# Swapping residues on a nanobody against a DUF4911 protein

Our target was the DUF4911 domain-containing protein from Thermotogales.

Target sequence: MEYDIYVKMAREDVHTLGYIVEAEDNLVNIRKYENGLLRILTTEGLKDEVLDFLNELKNFIPLEVVDVRVNNGDI

Starting nanobody, numbered sequentially along the chain: QVQLQESGGGLVQAGGSLRLSCAASGYTSSISMTGWYRQAPGKEREFVAAILDNGGARYADSVKGRFTISRDNAKNTVYLQMNSLKPEDTAVYYCAALAARGRPRAYWGQGTQVTVSS

Structure prediction before any mutation:
């Protein structure tokens, strides 16, 4: 089962997030950024780890997790 | 483990300048980002500036054009150059480091007081 995590953040910070996550784990699968909202795709097994990562990151980058929902097949 | 030591705070007149330093020790190769935060009395802690290990920097809107963050990799030190200081900049300034390689962890310094008099 896959989940979408929606994160409110500024466009310049999405580039920063991309740099941080591409260096190591491929933990965060960035799918789309539109109208101030970033969509991250994750699995049920990784969802909590991604949310924990975002919780630590918000100490450094203004971001807010605004929704977590089951992915209905969106790429 | 990462330890952070701030220095450079003090009293300065409005329009003046200060340079804060954040020296990191321990397992510093794990640090992906280092930033500065501030907390004024009666207010929530707010983001000021951050710098990535590749040199990319970002700033809060309230300090853009006045503050510059930089790093000296040889000294494992991040600097915050604060120019054109205003009384509103008065706060305790905290250094924080994100060790994001592997499991994410945040490390915080003890803070340094900056007081800007009018």
């Amino acid at each position: 089962m896959e989940y979408d995590i929606y994160v409110k953040m500024a466009r310049e910070d999405v580039h920063t997030l991309g740099y941080i996550v591409e260096a190591e784990d491929n933990l965060v699968n960035i799918r789309k950024y539109e109208n101030g909202l970033l969509r991250i795709l994750t699995t049920e097994g990784l969802k909590d780890e991604v949310l924990d990562f975002l919780n630590e990151l918000k100490n450094f980058i203004p971001l807010e997790v605004v929704d977590v929902r089951v992915n209905n097949g969106d790429i | 483990q990462v330890q952070l030591q701030e220095s450079g705070g003090g009293l300065v007149q409005a329009g003046g300048s200060l340079r804060l330093s954040c020296a990191a020790s321990g397992y510093t190769s794990s640090i992906s980002m280092t930033g500065w935060y501030r907390q004024a009395p009666g207010k929530e802690r707010e983001f000021v500036a951050a710098i990535l290990d590749n040199g990319g920097a970002r700033y809060a809107d309230s300090v853009k054009g006045r503050f510059t963050i930089s790093r000296d990799n040889a000294k494992n030190t991040v600097y915050l150059q604060m120019n054109s200081l205003k009384p509103e900049d008065t706060a305790v300034y905290y250094c924080a480091a994100l060790a994001a390689r592997g499991r994410p962890r945040a490390y915080w310094g003890q803070g340094t007081q900056v007081t800007v008099s009018s």

Every structure here was computed, and every verdict on binding was drawn from those predictions, with nothing measured.

## Round 1: M33I

We began in the binder's CDR1 with M33I, whose predicted effect on binding was neutral. Met33 had rested against the target's hydrophobic Ile20, Phe60 and Ile61, whereas the shorter isoleucine kept only Phe60. A new backbone hydrogen bond from binder Arg101 to target Glu24 may have made up the difference. The parent sequence, our best design so far, stayed as it was.

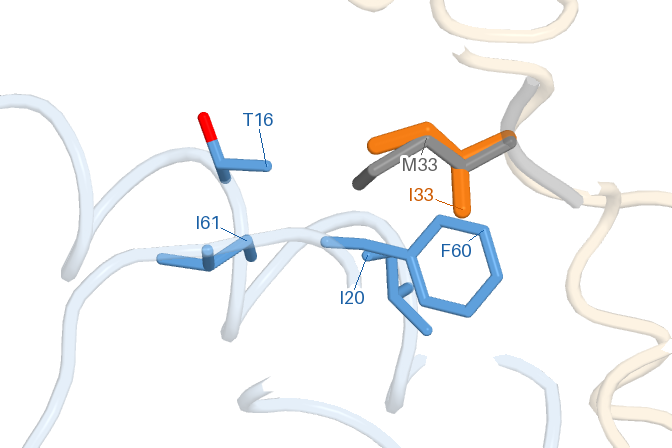
M33I beside target Thr16, Ile20, Phe60 and Ile61, with the old side chain in gray, the new one in orange and target residues in blue. The close-ups each come from a single predicted structure, whose polar contacts are dashed; some don't hold up in repeat predictions, and the text doesn't count them.

## Round 2: R103K

There was reason to expect that R103K, in CDR3, made binding neither stronger nor weaker. Arg103 had formed a salt bridge with target Glu49, while lysine, despite its matching charge, found no lasting partner. That bridge apparently mattered little, and arginine stayed.

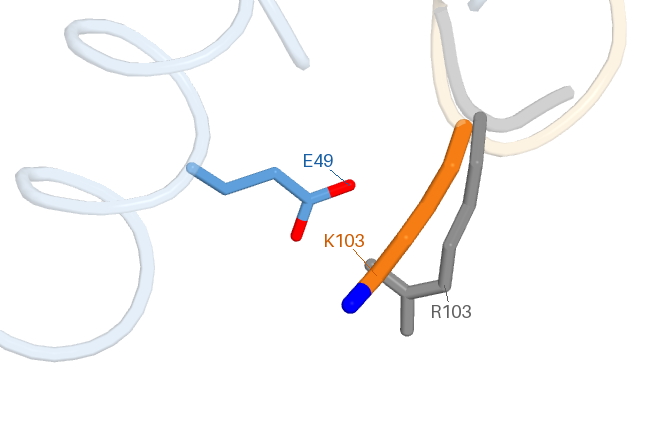
R103K beside target Glu49.

## Round 3: A106T

Per the model, A106T in CDR3 probably enhanced recognition of the target. Threonine kept alanine's backbone hydrogen bond to target Glu56 and its contact with Phe60, then added hydrogen bonds to Glu56 and Asn59. A small hydroxyl-bearing side chain seemed well suited to these polar neighbors.

Elsewhere, binder Ser32, Leu98 and Gly102 picked up target Ile20, Glu56 and Glu24, respectively, while binder Met33 let go of Ile20. This design became the parent sequence.

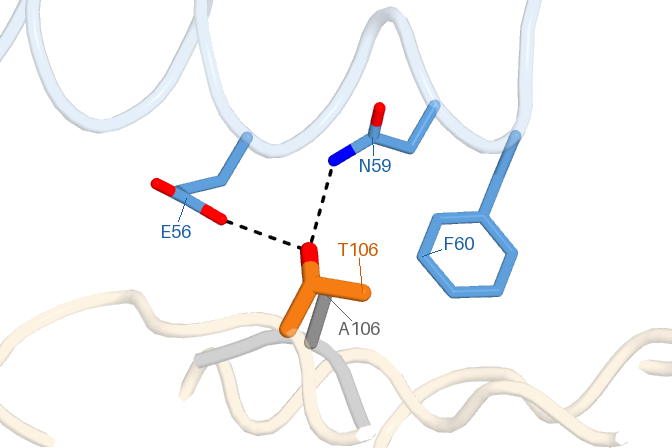
A106T beside target Glu56, Asn59 and Phe60.

## Round 4: M33I

M33I returned on the new parent sequence, and its computed effect on binding was again neutral. Both methionine and isoleucine lay against target Phe60, so one hydrophobic side chain appeared to stand in for the other. The swap was not kept.

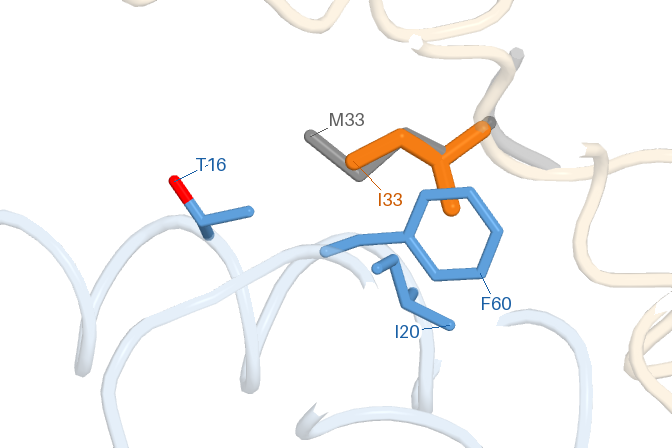
M33I with target Thr16, Ile20 and Phe60.

## Round 5: G35I

There was reason to expect that G35I, in CDR1, made binding weaker. Gly35 had only grazed target Phe60; isoleucine grazed Glu56 instead, and the binder shifted. Framework Tyr37 traded its hydrogen bonds to the backbone of target Asn59 and Phe60 for others to Glu56 and Asn59, and binder Leu52 lost target Thr16. Probably there was too little room for a branched side chain, and glycine remained.

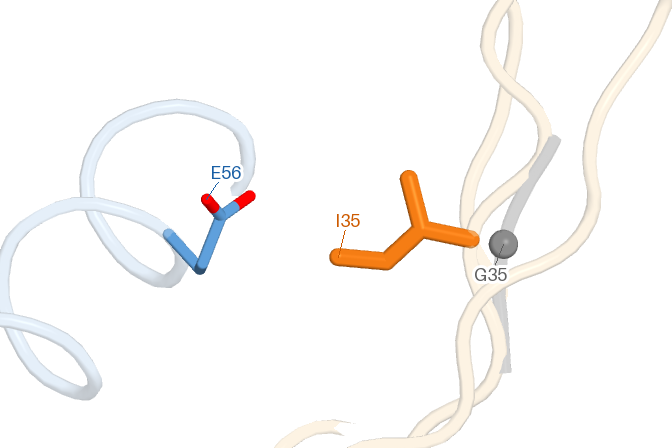
G35I near target Glu56, with the old binder laid onto the new pose.

## Round 6: N54D

Per the model, N54D in CDR2 probably impaired recognition. Both residues sat against target Tyr19, although binder Arg103 lost a salt bridge to target Asp52. An extra negative charge may have been unwelcome beside an aromatic ring, but the local contacts offered no clear explanation. The swap was dropped.

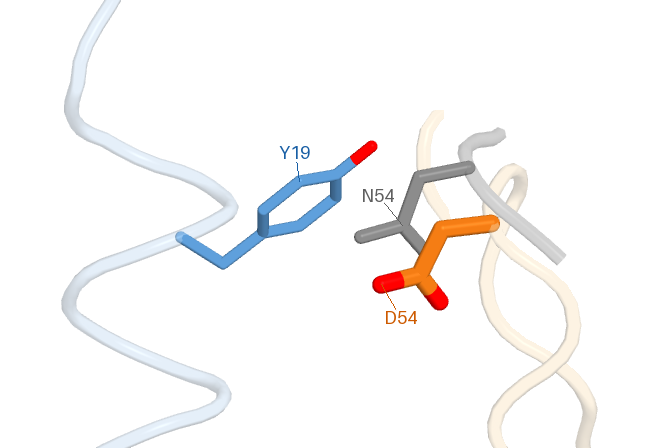
N54D beside target Tyr19.

## Round 7: S32A

The predicted effect of S32A, in CDR1, was neutral. Alanine touched target Ile20 just as serine had, suggesting that the hydroxyl was dispensable. The bridge from binder Arg103 to target Asp52 vanished here too, which made it a poor explanation for the previous round. The parent sequence kept serine.

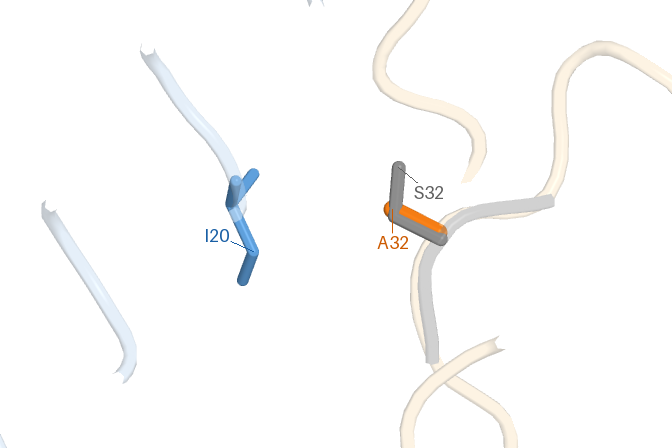
S32A beside target Ile20.

## Round 8: P104A

Back in CDR3, there was reason to expect that P104A made binding stronger. Proline had touched target Asp52, Phe53 and Glu56. Alanine kept the last two, and binder Arg103 settled against target Glu49. Why would a smaller residue help? Perhaps removing proline's ring let the loop relax while leaving a nonpolar methyl against Phe53. Ala104 joined Thr106 in the parent sequence.

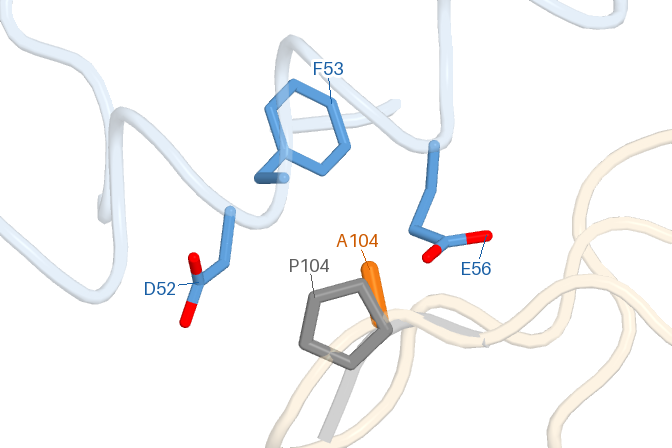
P104A beside target Asp52, Phe53 and Glu56.

## Round 9: S32Y

Per the model, S32Y probably impaired recognition of the target. Serine had touched only target Ile20, while tyrosine reached Ala23 and Glu24 as well, so lost contacts could not explain it. The ring may have crowded the site or shielded the glutamate from water. Serine stayed.

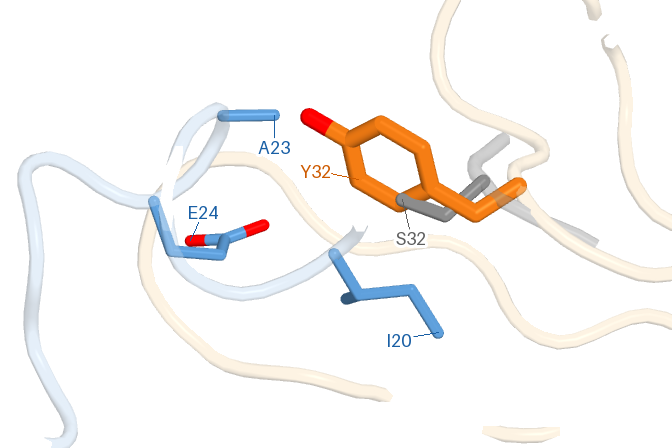
S32Y beside target Ile20, Ala23 and Glu24.

## Round 10: T106I

The computed effect of T106I on binding was severely detrimental. Threonine had hydrogen-bonded to target Glu56 and Asn59 while resting on Phe60; with isoleucine, the binder could not be placed reliably. Both side chains branch near the backbone, but only threonine carries a hydroxyl, which pointed to that group as the important feature. Thr106 was retained.

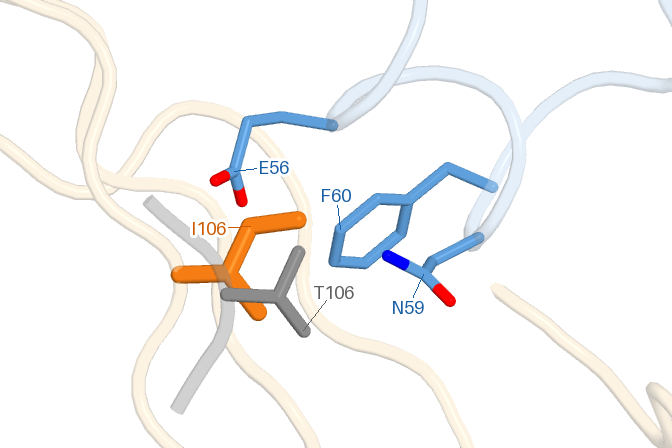
T106I with target Glu56, Asn59 and Phe60.

## Round 11: A104S

There was reason to expect that A104S made binding much weaker. Serine kept alanine's contact with target Phe53 but lost Glu56, and binder Arg103 gave up its packing against target Glu49 and its bridge to Asp52. A hydroxyl may have been costly to bury against Phe53, so the group that seemed useful two positions along looked like a liability here. Alanine stayed.

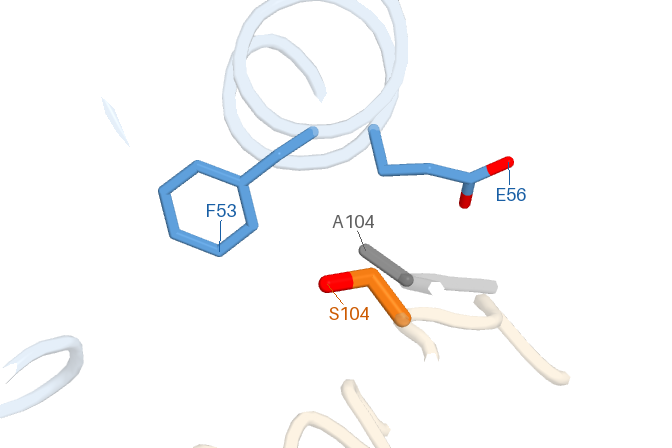
A104S beside target Phe53 and Glu56.

## Round 12: A104H and T106Y

Per the model, A104H and T106Y together probably impaired recognition severely. The small original residues had fitted against the target helix bearing Phe53, Glu56, Asn59 and Phe60. With two rings in their place, no dependable arrangement emerged. Crowding was a plausible cause, though we could not blame either swap alone, and neither was kept.

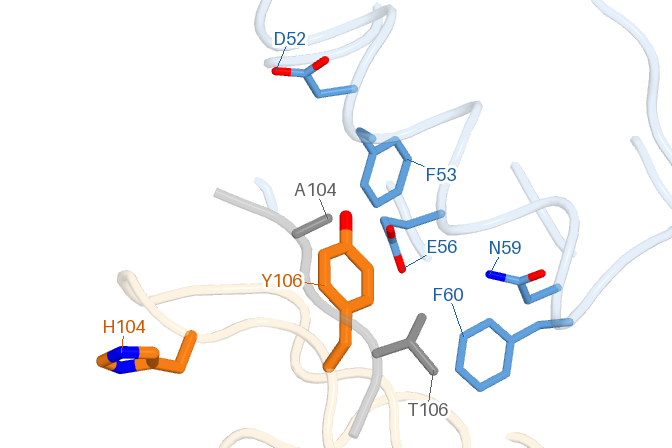
A104H and T106Y with target Asp52, Phe53, Glu56, Asn59 and Phe60.

## Round 13: L98K

The predicted effect of L98K, in CDR3, was strongly detrimental. Leucine had lain against target Glu56 and Phe60, and lysine left the binder's position uncertain. You might imagine lysine pairing with that glutamate, but the cost of burying a charge beside Phe60 probably outweighed any attraction. The swap was discarded.

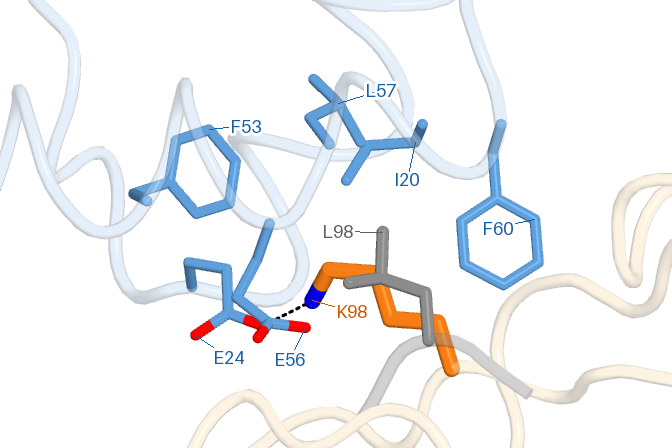
L98K with target Ile20, Glu24, Phe53, Glu56, Leu57 and Phe60.

## Round 14: L98D

Next came L98D, and there was reason to expect far weaker binding. Leucine's contacts with target Glu56 and Phe60 again gave way to a complex too uncertain to interpret. With both charges faring badly, the simplest inference was that this position needed a hydrophobic side chain. Leu98 remained.

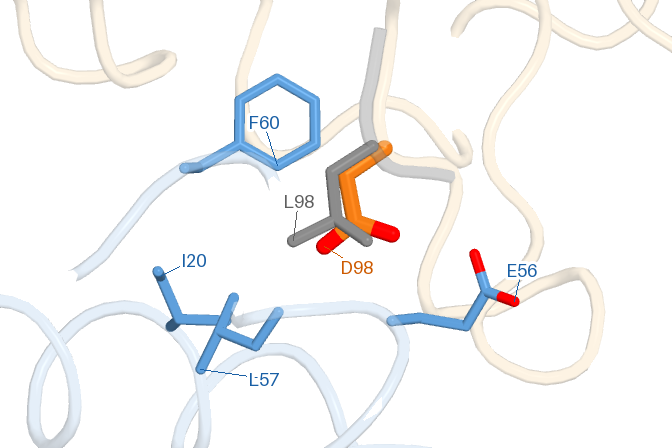
L98D with target Ile20, Glu56, Leu57 and Phe60.

## Round 15: G35R

Per the model, G35R probably did great harm to recognition. Glycine had just brushed target Phe60, and with arginine the binder found no convincing fit. Taken with the earlier isoleucine, this suggested that glycine was valuable for the space it left. The parent sequence was unchanged.

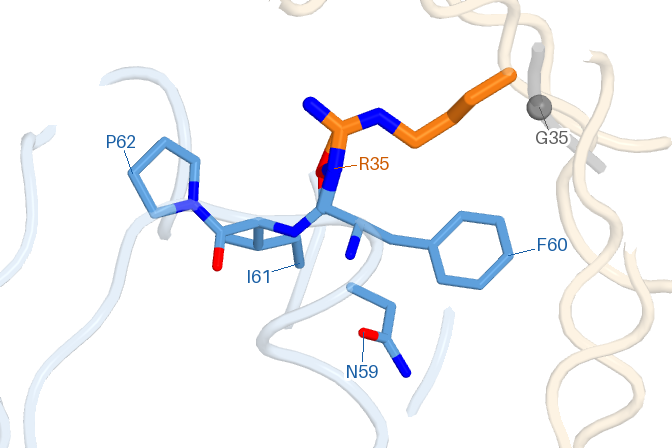
G35R with target Asn59, Phe60, Ile61 and Pro62.

## Round 16: L52F

In CDR2, the modelled effect of L52F on binding was detrimental. Leucine had spanned target Thr16, Tyr19 and Ile20, whereas phenylalanine touched Thr16 and Ile61. Binder Asp53 lost its hydrogen bond and packing with target Tyr19, and binder Ser32 lost Ile20. New hydrophobic contacts from binder Met33 and Phe47 apparently could not repay that disruption, and the swap was dropped.

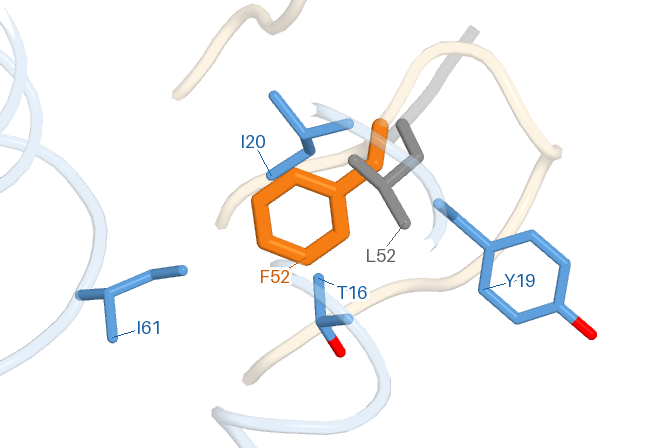
L52F beside target Thr16, Tyr19, Ile20 and Ile61.

## Round 17: M33I and A100H

There was reason to expect that M33I in CDR1, together with A100H in CDR3, made binding stronger. Ala100 had scarcely reached target Ile20, Glu24 and Phe53; histidine leaned on Ala23 and Glu24 and hydrogen-bonded to the latter. Ile33 touched both target Ile20 and Phe60, where methionine had touched only Phe60.

The surroundings changed as well. Target Glu24 exchanged backbone hydrogen bonds from binder Arg101 and Gly102 for one from Ala104. Binder Arg103 moved its packing from target Glu49 to Leu27, and binder Arg58 gained target Ile61. Histidine was the tempting explanation, since M33I had been neutral before, but it was never tried alone. Both swaps entered the parent sequence.

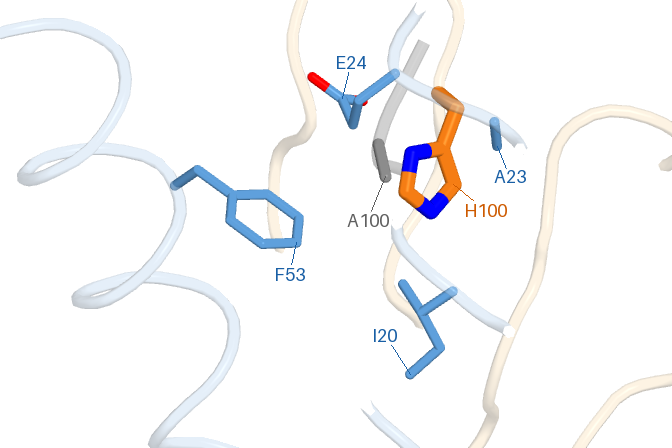
A100H beside target Ile20, Ala23, Glu24 and Phe53.

## Round 18: L52V

Per the model, L52V probably impaired recognition of the target. Valine held on to target Tyr19 but lost Thr16 and Ile20. CDR3 contacts also rearranged, with some gains but without the hydrogen bond from binder Ala104 to target Glu24. Valine seemed too short where phenylalanine had seemed too bulky, and leucine stayed.

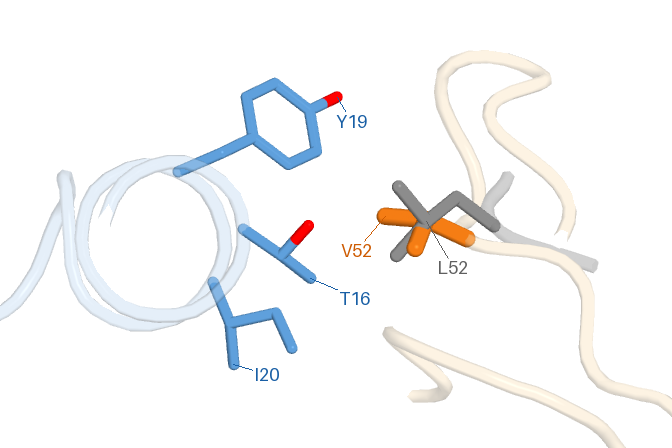
L52V beside target Thr16, Tyr19 and Ile20.

## What the predictions favored

The best design came from round 17 and carried M33I, A100H, P104A and A106T. Its predicted binding was far better than that of the starting nanobody, with moderate confidence in the modelled interface.

Final sequence: QVQLQESGGGLVQAGGSLRLSCAASGYTSSISITGWYRQAPGKEREFVAAILDNGGARYADSVKGRFTISRDNAKNTVYLQMNSLKPEDTAVYYCAALAHRGRARTYWGQGTQVTVSS

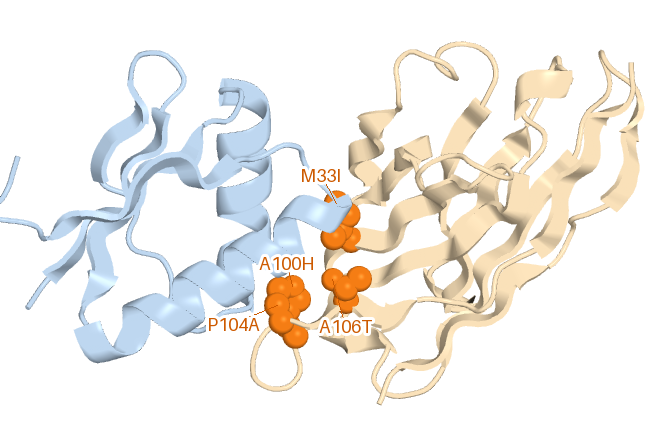
The whole final complex, with the target in pale blue, the binder in pale orange and the side chains that differ from the start as orange spheres.

So what did this target want? The predictions favored hydrophobic cover for target Phe60, supplied by binder Leu98, Ala96 and either isoleucine or methionine at 33. Against target Thr16, Tyr19 and Ile20, they favored leucine at binder position 52, with a small residue at 32 and neutral asparagine at 54. Binder Tyr37, Asp53 and Arg58 supplied hydrogen bonds but were never varied.

In CDR3, the preference was for threonine at 106, bonding to target Glu56 and Asn59, and for small, nonpolar alanine at 104, against target Phe53. Histidine at 100, facing target Glu24, was favored at least in the company of Ile33.

On the binder, the predictions argued against charge at 98, aspartate at 54, bulk at 32 or 35, a larger or smaller side chain at 52, a hydroxyl at 104 and the loss of one at 106. They favored a closely fitted hydrophobic center, with polar groups placed where the target offered them a partner.